# Designing a minibinder for 2-(3-amino-3-carboxypropyl)histidine synthase

How can a small protein satisfy exposed backbone groups while covering greasy side chains that lie close to charged ones? That is the problem posed by this site on 2-(3-amino-3-carboxypropyl)histidine synthase from a Candidatus Woesearchaeota archaeon. All structures here are predicted, and every outcome comes from computed scoring of their interfaces rather than from measurement.

Target sequence, possibly one domain of the enzyme: MRLEFIDVKFKKQIILPKEYLEQLPKKVMLFLNIQFHDQYESIKKQLESCGIIVHTTRPKHAWHDGQILGCSVEDWSAVDAEGFVYIGDGLFHPKALLFKNDRPVFIFDPKTEKTRVLTREDITAIVRSRQGAKATFLVSKQVGVLITTKYGQSRLEPAIKLQEKFPDKTFHFLLADVIDFSKLEDFPFIEVFVNTACPRVMDDFEKVPRPMVNLDELGIVW

Starting binder: MRVRIQIGDEKYEKDLEPNQPPLERLDGKGVSASRVGNSIYIYIPNLNMSLIITDKPVKPTLKSDDKSIEVTSTYVGDDLDVKIKIS

Folding the sequences together gives this model.
């Protein structure tokens, strides 16, 4: 597979349609896909020209204000904003925001110029599935923890924090370069698994034959 | 299968049968290992940690602010060598 960096910037100046601007609440947080990050201030000014207050923030591990990177899914409930403005293509980051936040995401795709509003109702099946997996974790005694060694993603701190927060559970750490989900069937005594890798693995959870939760669903920051 | 485990300067060695748990104690310090299929289960009490080493070689490094744990596993024929370095 050929690796290509997605740092090629979108050259066309993004102009938000009047109809899009008119539907926005008065207080928003602004997020951009990485390929549009150099237009943050221009887009912020367009919003402010319509009387919209834009709360500026820089998510953890982001290099630019309003940037969302794959694993940076945060709870923004402390910010006084009524919704999120997301400039980008695809629905992954909007859905990730909704998983952690109970406020609408107003999407503008600069390439197609289409708009969309997503709410928590649009991800109800995912939310319900994740609540079920978390309930299974809470009642389980034997817990497996999946730790991939790829790309420096292995951390000891999640193991320490899990043991501290759930001292009544037994944790079994599965260390692998590439996690082979079929191998999880070798451990029938393990009732539930904890994923410590990027939450994007969540889209592959339907292929996992065992109950699985993400580390951040357990309230562990790492 | 002969399993050789080195943790720091301490070495442990045992023939492990392909059985489900319980863990078999290797020394007076509570380190234990057992075999589940082609995977090796190792309990390290001073870290309060259970490790599962699958049938593929791995070289993970687990890090915290003041500790790192490097695990290396290698098959030598049907035998498994596991080296755990704590620093």
């Amino acid at each position: 597979m050929r690796l290509e960096f997605i740092d090629v910037k979108f050259k066309k100046q993004i102009i938000l349609p009047k109809e899009y601007l008119e539907q926005l609440p008065k207080k928003v947080m602004l997020f951009l896909n990485i390929q549009f990050h150099d237009q943050y201030e221009s887009i912020k000014k367009q919003l402010e020209s319509c009387g919209i207050i834009v709360h500026t923030t820089r998510p953890k591990h982001a290099w630019h204000d309003g940037q969302i990177l794959g694993c940076s899914v945060e709870d923004w409930s402390a910010v006084d904003a009524e919704g999120f403005v997301y400039i980008g293509d695809g629905l992954f980051h909007p859905k990730a925001l909704l998983f952690k936040n109970d406020r609408p995401v107003f999407i503008f795709d600069p390439k197609t110029e289409k708009t969309r509003v997503l709410t928590r109702e649009d991800i109800t099946a995912i939310v319900r599935s994740r609540q079920g997996a978390k309930a299974t974790f809470l009642v389980s005694k034997q817990v497996g923890v999946l730790i991939t060694t790829k790309y420096g993603q292995s951390r000891l701190e999640p193991a320490i924090k899990l043991q501290e927060k759930f001292p009544d559970k037994t944790f079994h750490f599965l260390l692998a370069d590439v996690i082979d989900f079929s191998k999880l069937e070798d451990f029938p005594f393990i009732e539930v698994f904890v994923n410590t890798a990027c939450p994007r693995v969540m889209d592959d959870f339907e292929k996992v034959p065992r109950p699985m939760v993400n580390l951040d669903e357990l309230g562990i920051v790492w | 299968m002969r399993v050789r485990i080195q943790i720091g300067d301490e070495k442990y060695e045992k023939d492990l049968e392909p059985n489900q748990p319980p863990l078999e104690r290797l020394d007076g310090k509570g380190v234990s290992a057992s075999r589940v299929g082609n995977s090796i289960y190792i309990y390290i009490p001073n870290l309060n940690m259970s490790l599962i080493i699958t049938d593929k070689p791995v070289k993970p490094t687990l890090k915290s602010d003041d500790k790192s744990i490097e695990v290396t596993s290698t098959y030598v024929g049907d035998d498994l060598d596991v080296k755990i370095k704590i620093s």

The binder has 87 residues, so any higher residue number belongs to the target. Its fifth strand pairs with the target's Phe173 and Leu175, while its sixth runs past Ser154 and Leu156. Each design is made from the running best and compared with it, beginning with the starting binder.

1. What does phenylalanine in place of Leu51 do, where the fifth strand rests on the target's Phe173? The design ranks higher and becomes the running best. The ring packs against Leu175, although the binder's Val58 loses Ala176. A larger nonpolar side chain may suit this greasy surface.

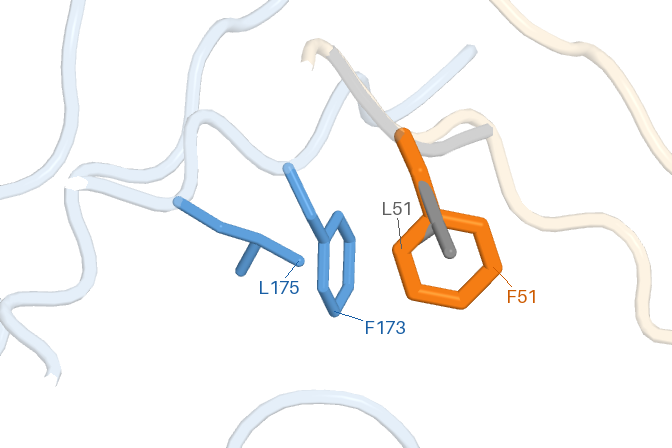
Phenylalanine in place of Leu51 near Phe173 and Leu175, with the old side chain gray, the new one orange and target residues blue. Dashes in these pictures mark polar contacts in a single prediction; the text follows the consensus of the predictions, so the two can differ.

2. Lys63, in the sixth strand, hydrogen-bonds to Gln153 and pairs its backbone with Ser154 and Leu156. What about arginine in place of Lys63? Predicted affinity holds steady, and the edit is left behind. Only the Leu156 pairing remains, suggesting that the other contacts contribute little.

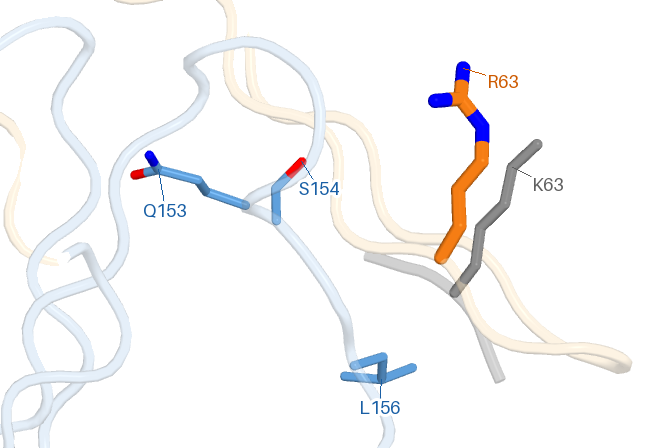
Arginine in place of Lys63, with Gln153, Ser154 and Leu156.

3. Phe51 touches Leu175, while Ile52 pairs with the target strand and packs against Leu174 and Phe187. How does the binder fare with leucine in place of Phe51 and asparagine in place of Ile52? It scores far below the running best, and no reliable complex is predicted. Since the starting binder docks with Leu51, the likelier cause is a polar amide facing nonpolar side chains.

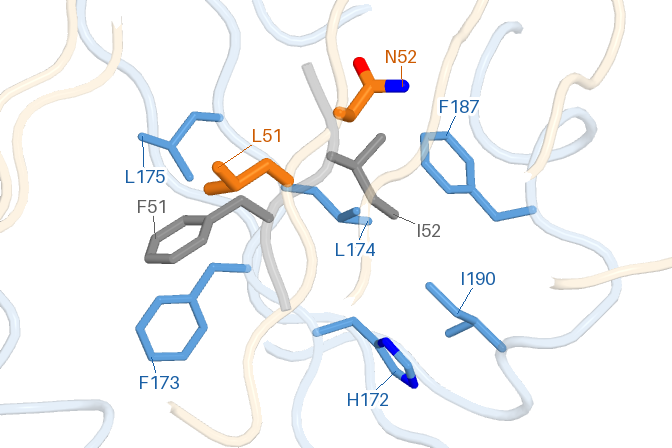
Asparagine in place of Ile52 and leucine in place of Phe51, near Leu174, Leu175 and Phe187.

4. Ser50 hydrogen-bonds to His172 and pairs with Phe173; Ile69, in the seventh strand, touches Leu156. What follows from asparagine in place of Ser50 and tyrosine in place of Ile69? The pair is predicted to diminish binding. The binder's placement becomes uncertain. Either larger side chain could crowd its surroundings, but their effects cannot be separated.

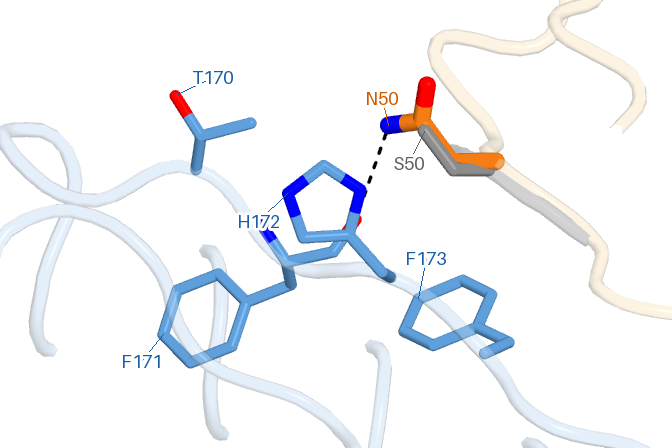
Asparagine in place of Ser50, with Phe171, His172 and Phe173.

5. Thr54, in a loop, only grazes Leu175, while Thr61, in the sixth strand, touches Gln153 and pairs with Ser154. What happens with leucine in place of Thr54 and tyrosine in place of Thr61? Predicted affinity rises sharply, and both edits enter the running best. Leu54 pairs its backbone with Leu175 and packs against Ala176, Lys183 and Phe187; Tyr61 keeps a backbone hydrogen bond to Ser154. Longer strand pairing and added nonpolar burial plausibly explain the gain, though neither edit is tested alone.

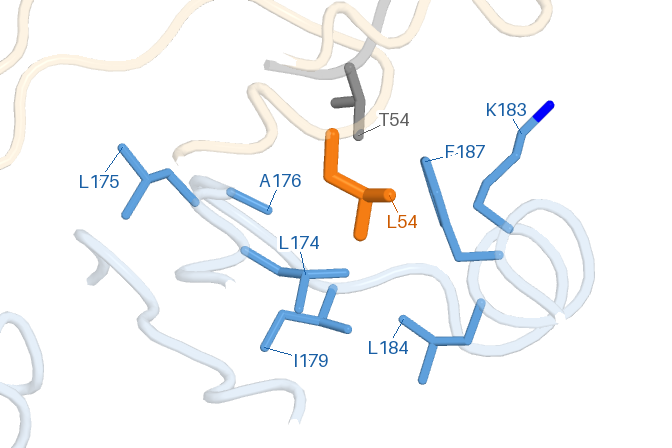
Leucine in place of Thr54, with Leu175, Ala176, Lys183 and Phe187.

6. The loop residue Val58 now covers Leu175 and Ala176, and Lys63 just brushes Glu157. What is the effect of lysine in place of Val58 and histidine in place of Lys63? This design comes out behind in the prediction. His63 pairs with Ser154, but Lys58 hardly reaches Asp177, and the binder's Pro60 also leaves Leu175. Uncovering that leucine may be the cost.

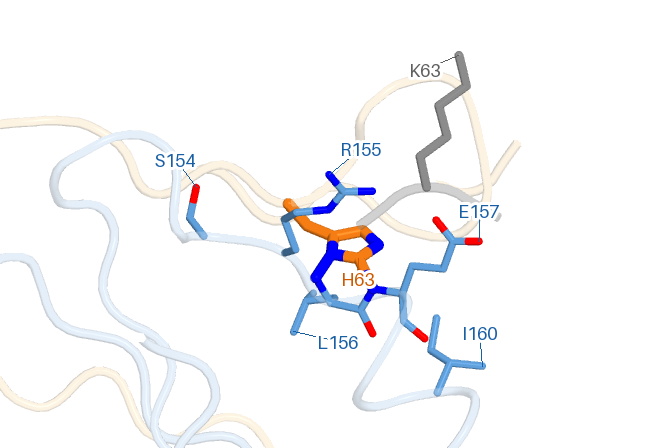
Histidine in place of Lys63 near Ser154 and Glu157, with the old binder overlaid on the new pose.

7. How does lysine in place of Leu62, a sixth-strand residue lying against Leu156, compare? The ranking is essentially unchanged, so Leu62 stays. The lysine only skims Arg155, and the binder's Pro60 and Tyr61 lose contacts while Ser68 gains Glu157. The contacts do not explain why this costs so little.

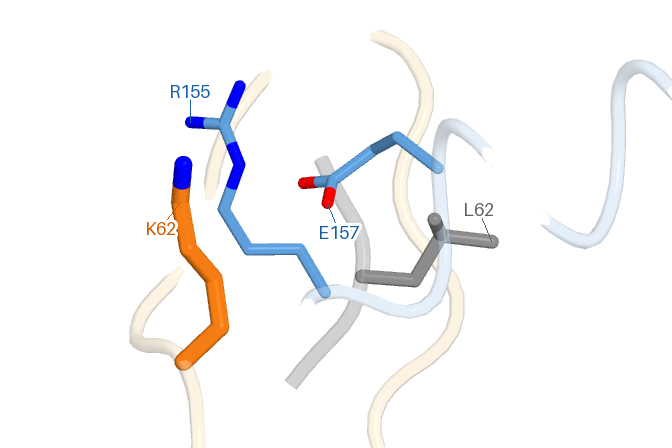
Lysine in place of Leu62 near Arg155 and Glu157, with the old binder overlaid on the new pose.

8. Ile52 sits against Leu174 and Phe187. What does methionine in place of Ile52 bring? Predicted affinity falls steeply. Yet methionine keeps the backbone pairing and the packing, and also reaches His172, Phe189 and Ile190. Touching more residues need not mean fitting better: isoleucine, branched near the backbone, probably supports the strand better than a flexible chain does.

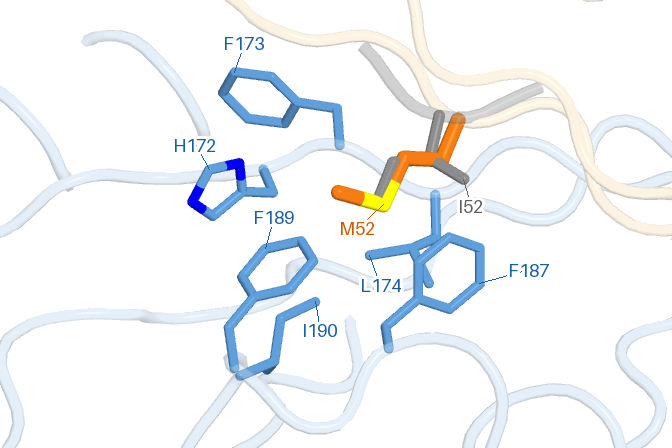
Methionine in place of Ile52, with His172, Leu174, Phe187, Phe189 and Ile190.

9. Asp55 forms a salt bridge with Lys183, and Val58, in the same loop, lies on Leu175 and Ala176. How do serine in place of Asp55 and asparagine in place of Val58 fare? The design ranks lower. Neither new residue holds a lasting contact with the target. The lost charge pair, the lost nonpolar cover or both could be responsible.

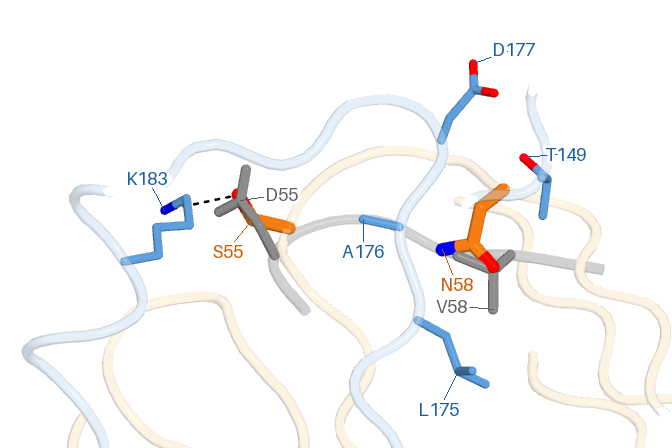
Serine in place of Asp55 and asparagine in place of Val58, with Leu175, Ala176 and Lys183.

10. Ser50 bonds to His172 and Phe173, while Leu54 pairs with Leu175 and packs on Ala176, Lys183 and Phe187. What comes of isoleucine in place of Ser50 and serine in place of Leu54? Together they are predicted to diminish binding greatly. The binder shifts, with Ile50 taking the contacts that Ile52 had and Ser54 falling out of touch. Moving a greasy side chain along the strand seems to make the pairing slip out of register.

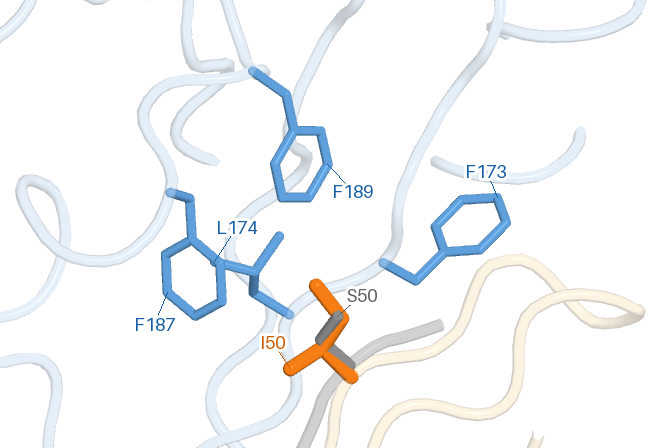
Isoleucine in place of Ser50 near Phe173, Leu174 and Phe187, with the old binder overlaid on the new pose.

11. Ile52 packs against Leu174 and Phe187, and Pro60, in the sixth strand, against Thr149 and Leu175. What about methionine in place of Ile52 with glycine in place of Pro60? The result scores far below the running best. Methionine again spreads toward Phe189 and Ile190, while glycine scarcely meets Thr149. Methionine alone causes a large drop, so glycine's share is unclear.

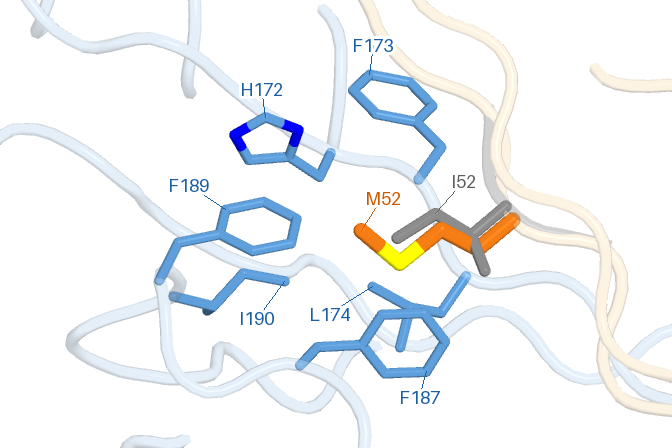
Methionine in place of Ile52, with Leu174, Phe187, Phe189 and Ile190.

12. Pro60 touches Thr149 and Leu175, and Tyr61 makes a backbone hydrogen bond to Ser154. What do alanine in place of Pro60 and valine in place of Tyr61 do? The design comes out ahead in the prediction and is the new running best. Ala60 keeps Thr149, Val61 touches Gln153 and pairs with Ser154, and Lys63 regains its pairing with Ser154 and Leu156. Removing proline frees a backbone NH and valine favors strands, so either may help this strand align.

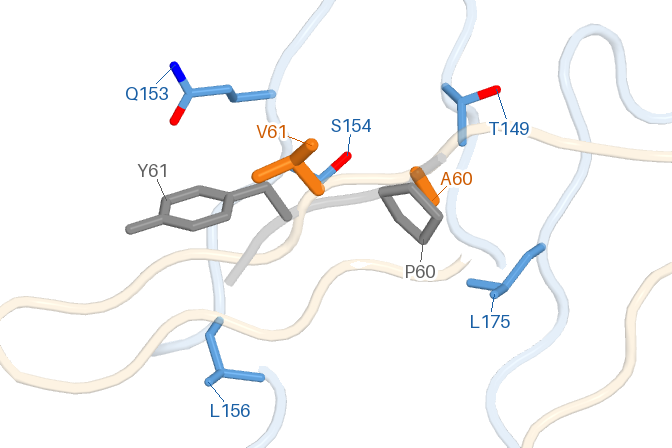
Alanine in place of Pro60 and valine in place of Tyr61, with Thr149, Gln153, Ser154 and Leu156.

13. Val36, in the third strand, touches Asp186 and Phe187; Pro45, in a loop, has no stable target contact. How does the binder respond to isoleucine in place of Val36 and isoleucine in place of Pro45? Predicted affinity falls. Ile36 retains only Phe187, Ile45 stays clear of the target, and Leu54 loses Lys183. Extra bulk at the interface or a looser loop might be the reason.

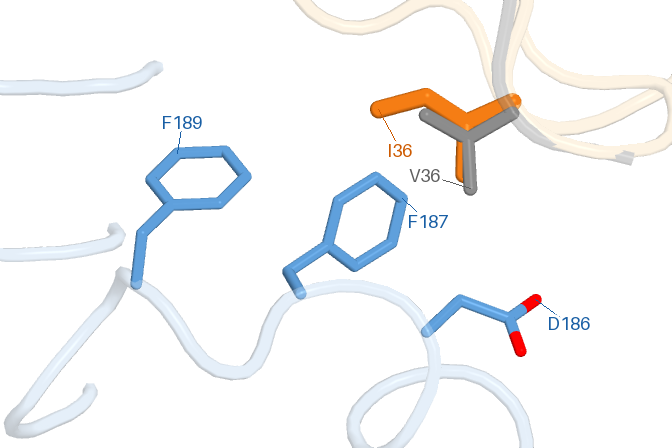
Isoleucine in place of Val36, with Asp186, Phe187 and Phe189.

14. Phe51 now touches Phe173 and Leu175, and Lys63 touches Gln153 while pairing with Ser154 and Leu156. What changes with leucine in place of Phe51 and glutamate in place of Lys63? The design scores level with the running best and is not adopted. Leu51 keeps Phe173, and Glu63 keeps the Leu156 pairing. Charge at 63 appears unimportant, and phenylalanine's earlier advantage may depend on its surroundings or be offset here.

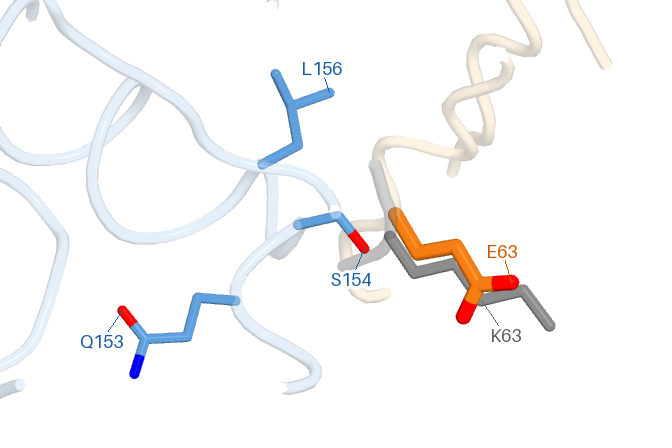
Glutamate in place of Lys63, with Gln153, Ser154 and Leu156.

15. Met49, in the fifth strand, rests on Phe173, and Leu54 on Ala176, Lys183 and Phe187. What results from phenylalanine in place of Met49 and lysine in place of Leu54? The design ranks much lower, with no dependable pose. A positive charge on a nonpolar patch beside Lys183 is a plausible cause, though the new ring at 49 may contribute.

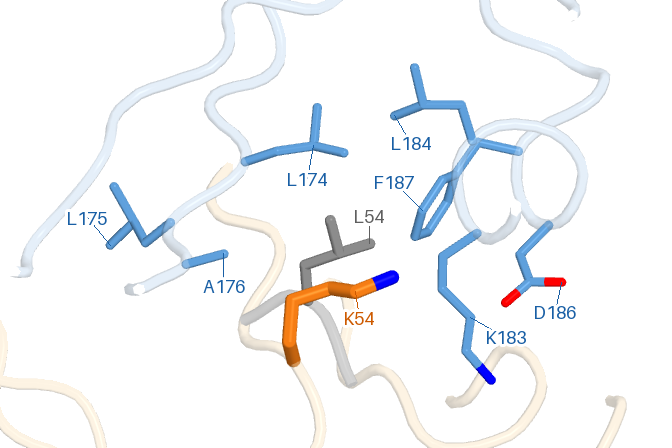
Lysine in place of Leu54, with Ala176, Lys183 and Phe187.

16. Tyr41, in the fourth strand, hydrogen-bonds to His172 and touches Phe189, while Val58 covers Leu175 and Ala176. What about histidine in place of Tyr41 and glutamine in place of Val58? Predicted affinity is about the same, and the running best stands. His41 keeps only Phe189. Gln58 preserves valine's packing and adds hydrogen bonds to Thr149 and the Asp177 backbone. A polar residue therefore seems acceptable at 58 if it still covers the patch.

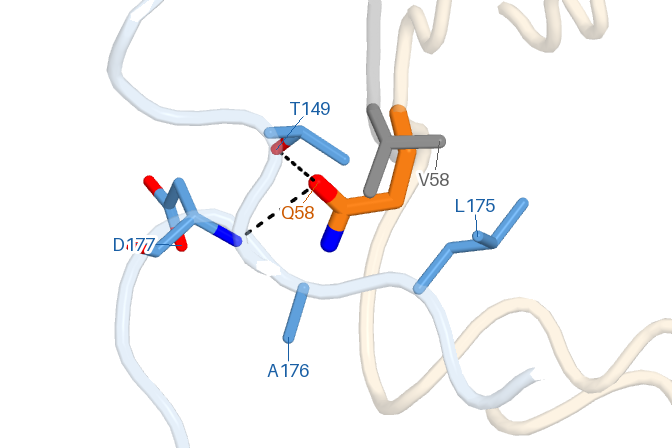
Glutamine in place of Val58, with Thr149, Leu175, Ala176 and Asp177.

17. Tyr41 meets His172 and Phe189, and Val61 meets Gln153 and Ser154. How do asparagine in place of Tyr41 and isoleucine in place of Val61 compare? The prediction shows a near tie, so neither is kept. Asn41 only grazes tyrosine's partners, and Ile61 barely reaches Ser154. Those contacts appear dispensable.

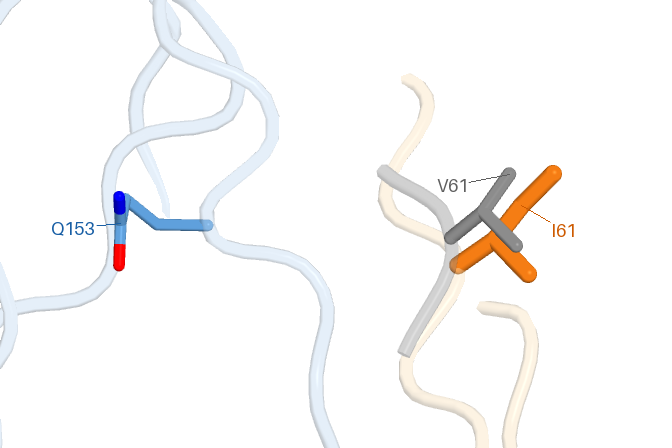
Isoleucine in place of Val61, with Gln153.

The best design overall is design 12, which ranks far above the start and has a confidently predicted interface. It carries phenylalanine in place of Leu51, leucine in place of Thr54, alanine in place of Pro60 and valine in place of Thr61.

Final binder: MRVRIQIGDEKYEKDLEPNQPPLERLDGKGVSASRVGNSIYIYIPNLNMSFIILDKPVKAVLKSDDKSIEVTSTYVGDDLDVKIKIS

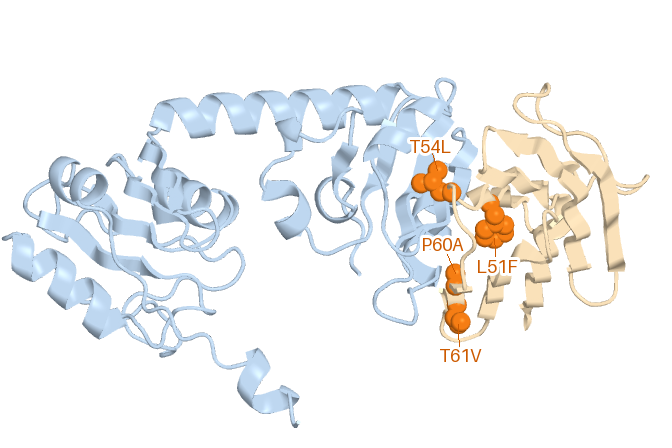
The final complex, with the target pale blue, the binder pale orange and side chains that differ from the start as orange spheres.

The predictions favor a binder strand paired with the target's Phe173 and Leu175, with isoleucine at 52 against Leu174 and Phe187 and leucine at 54 over Ala176, Lys183 and Phe187. Around this core they favor phenylalanine or leucine at 51, a residue at 58 that covers Leu175 and Ala176, and alanine with valine at 60 and 61. Ser50 and the Asp55 salt bridge seem worth keeping, although they change only alongside other edits. Positions 41, 62 and 63 appear tolerant.

The clearest thing to avoid is methionine at 52. Paired edits also argue against polar or charged residues at 52 and 54, and against a greasy residue at 50 that could pull the strand out of register.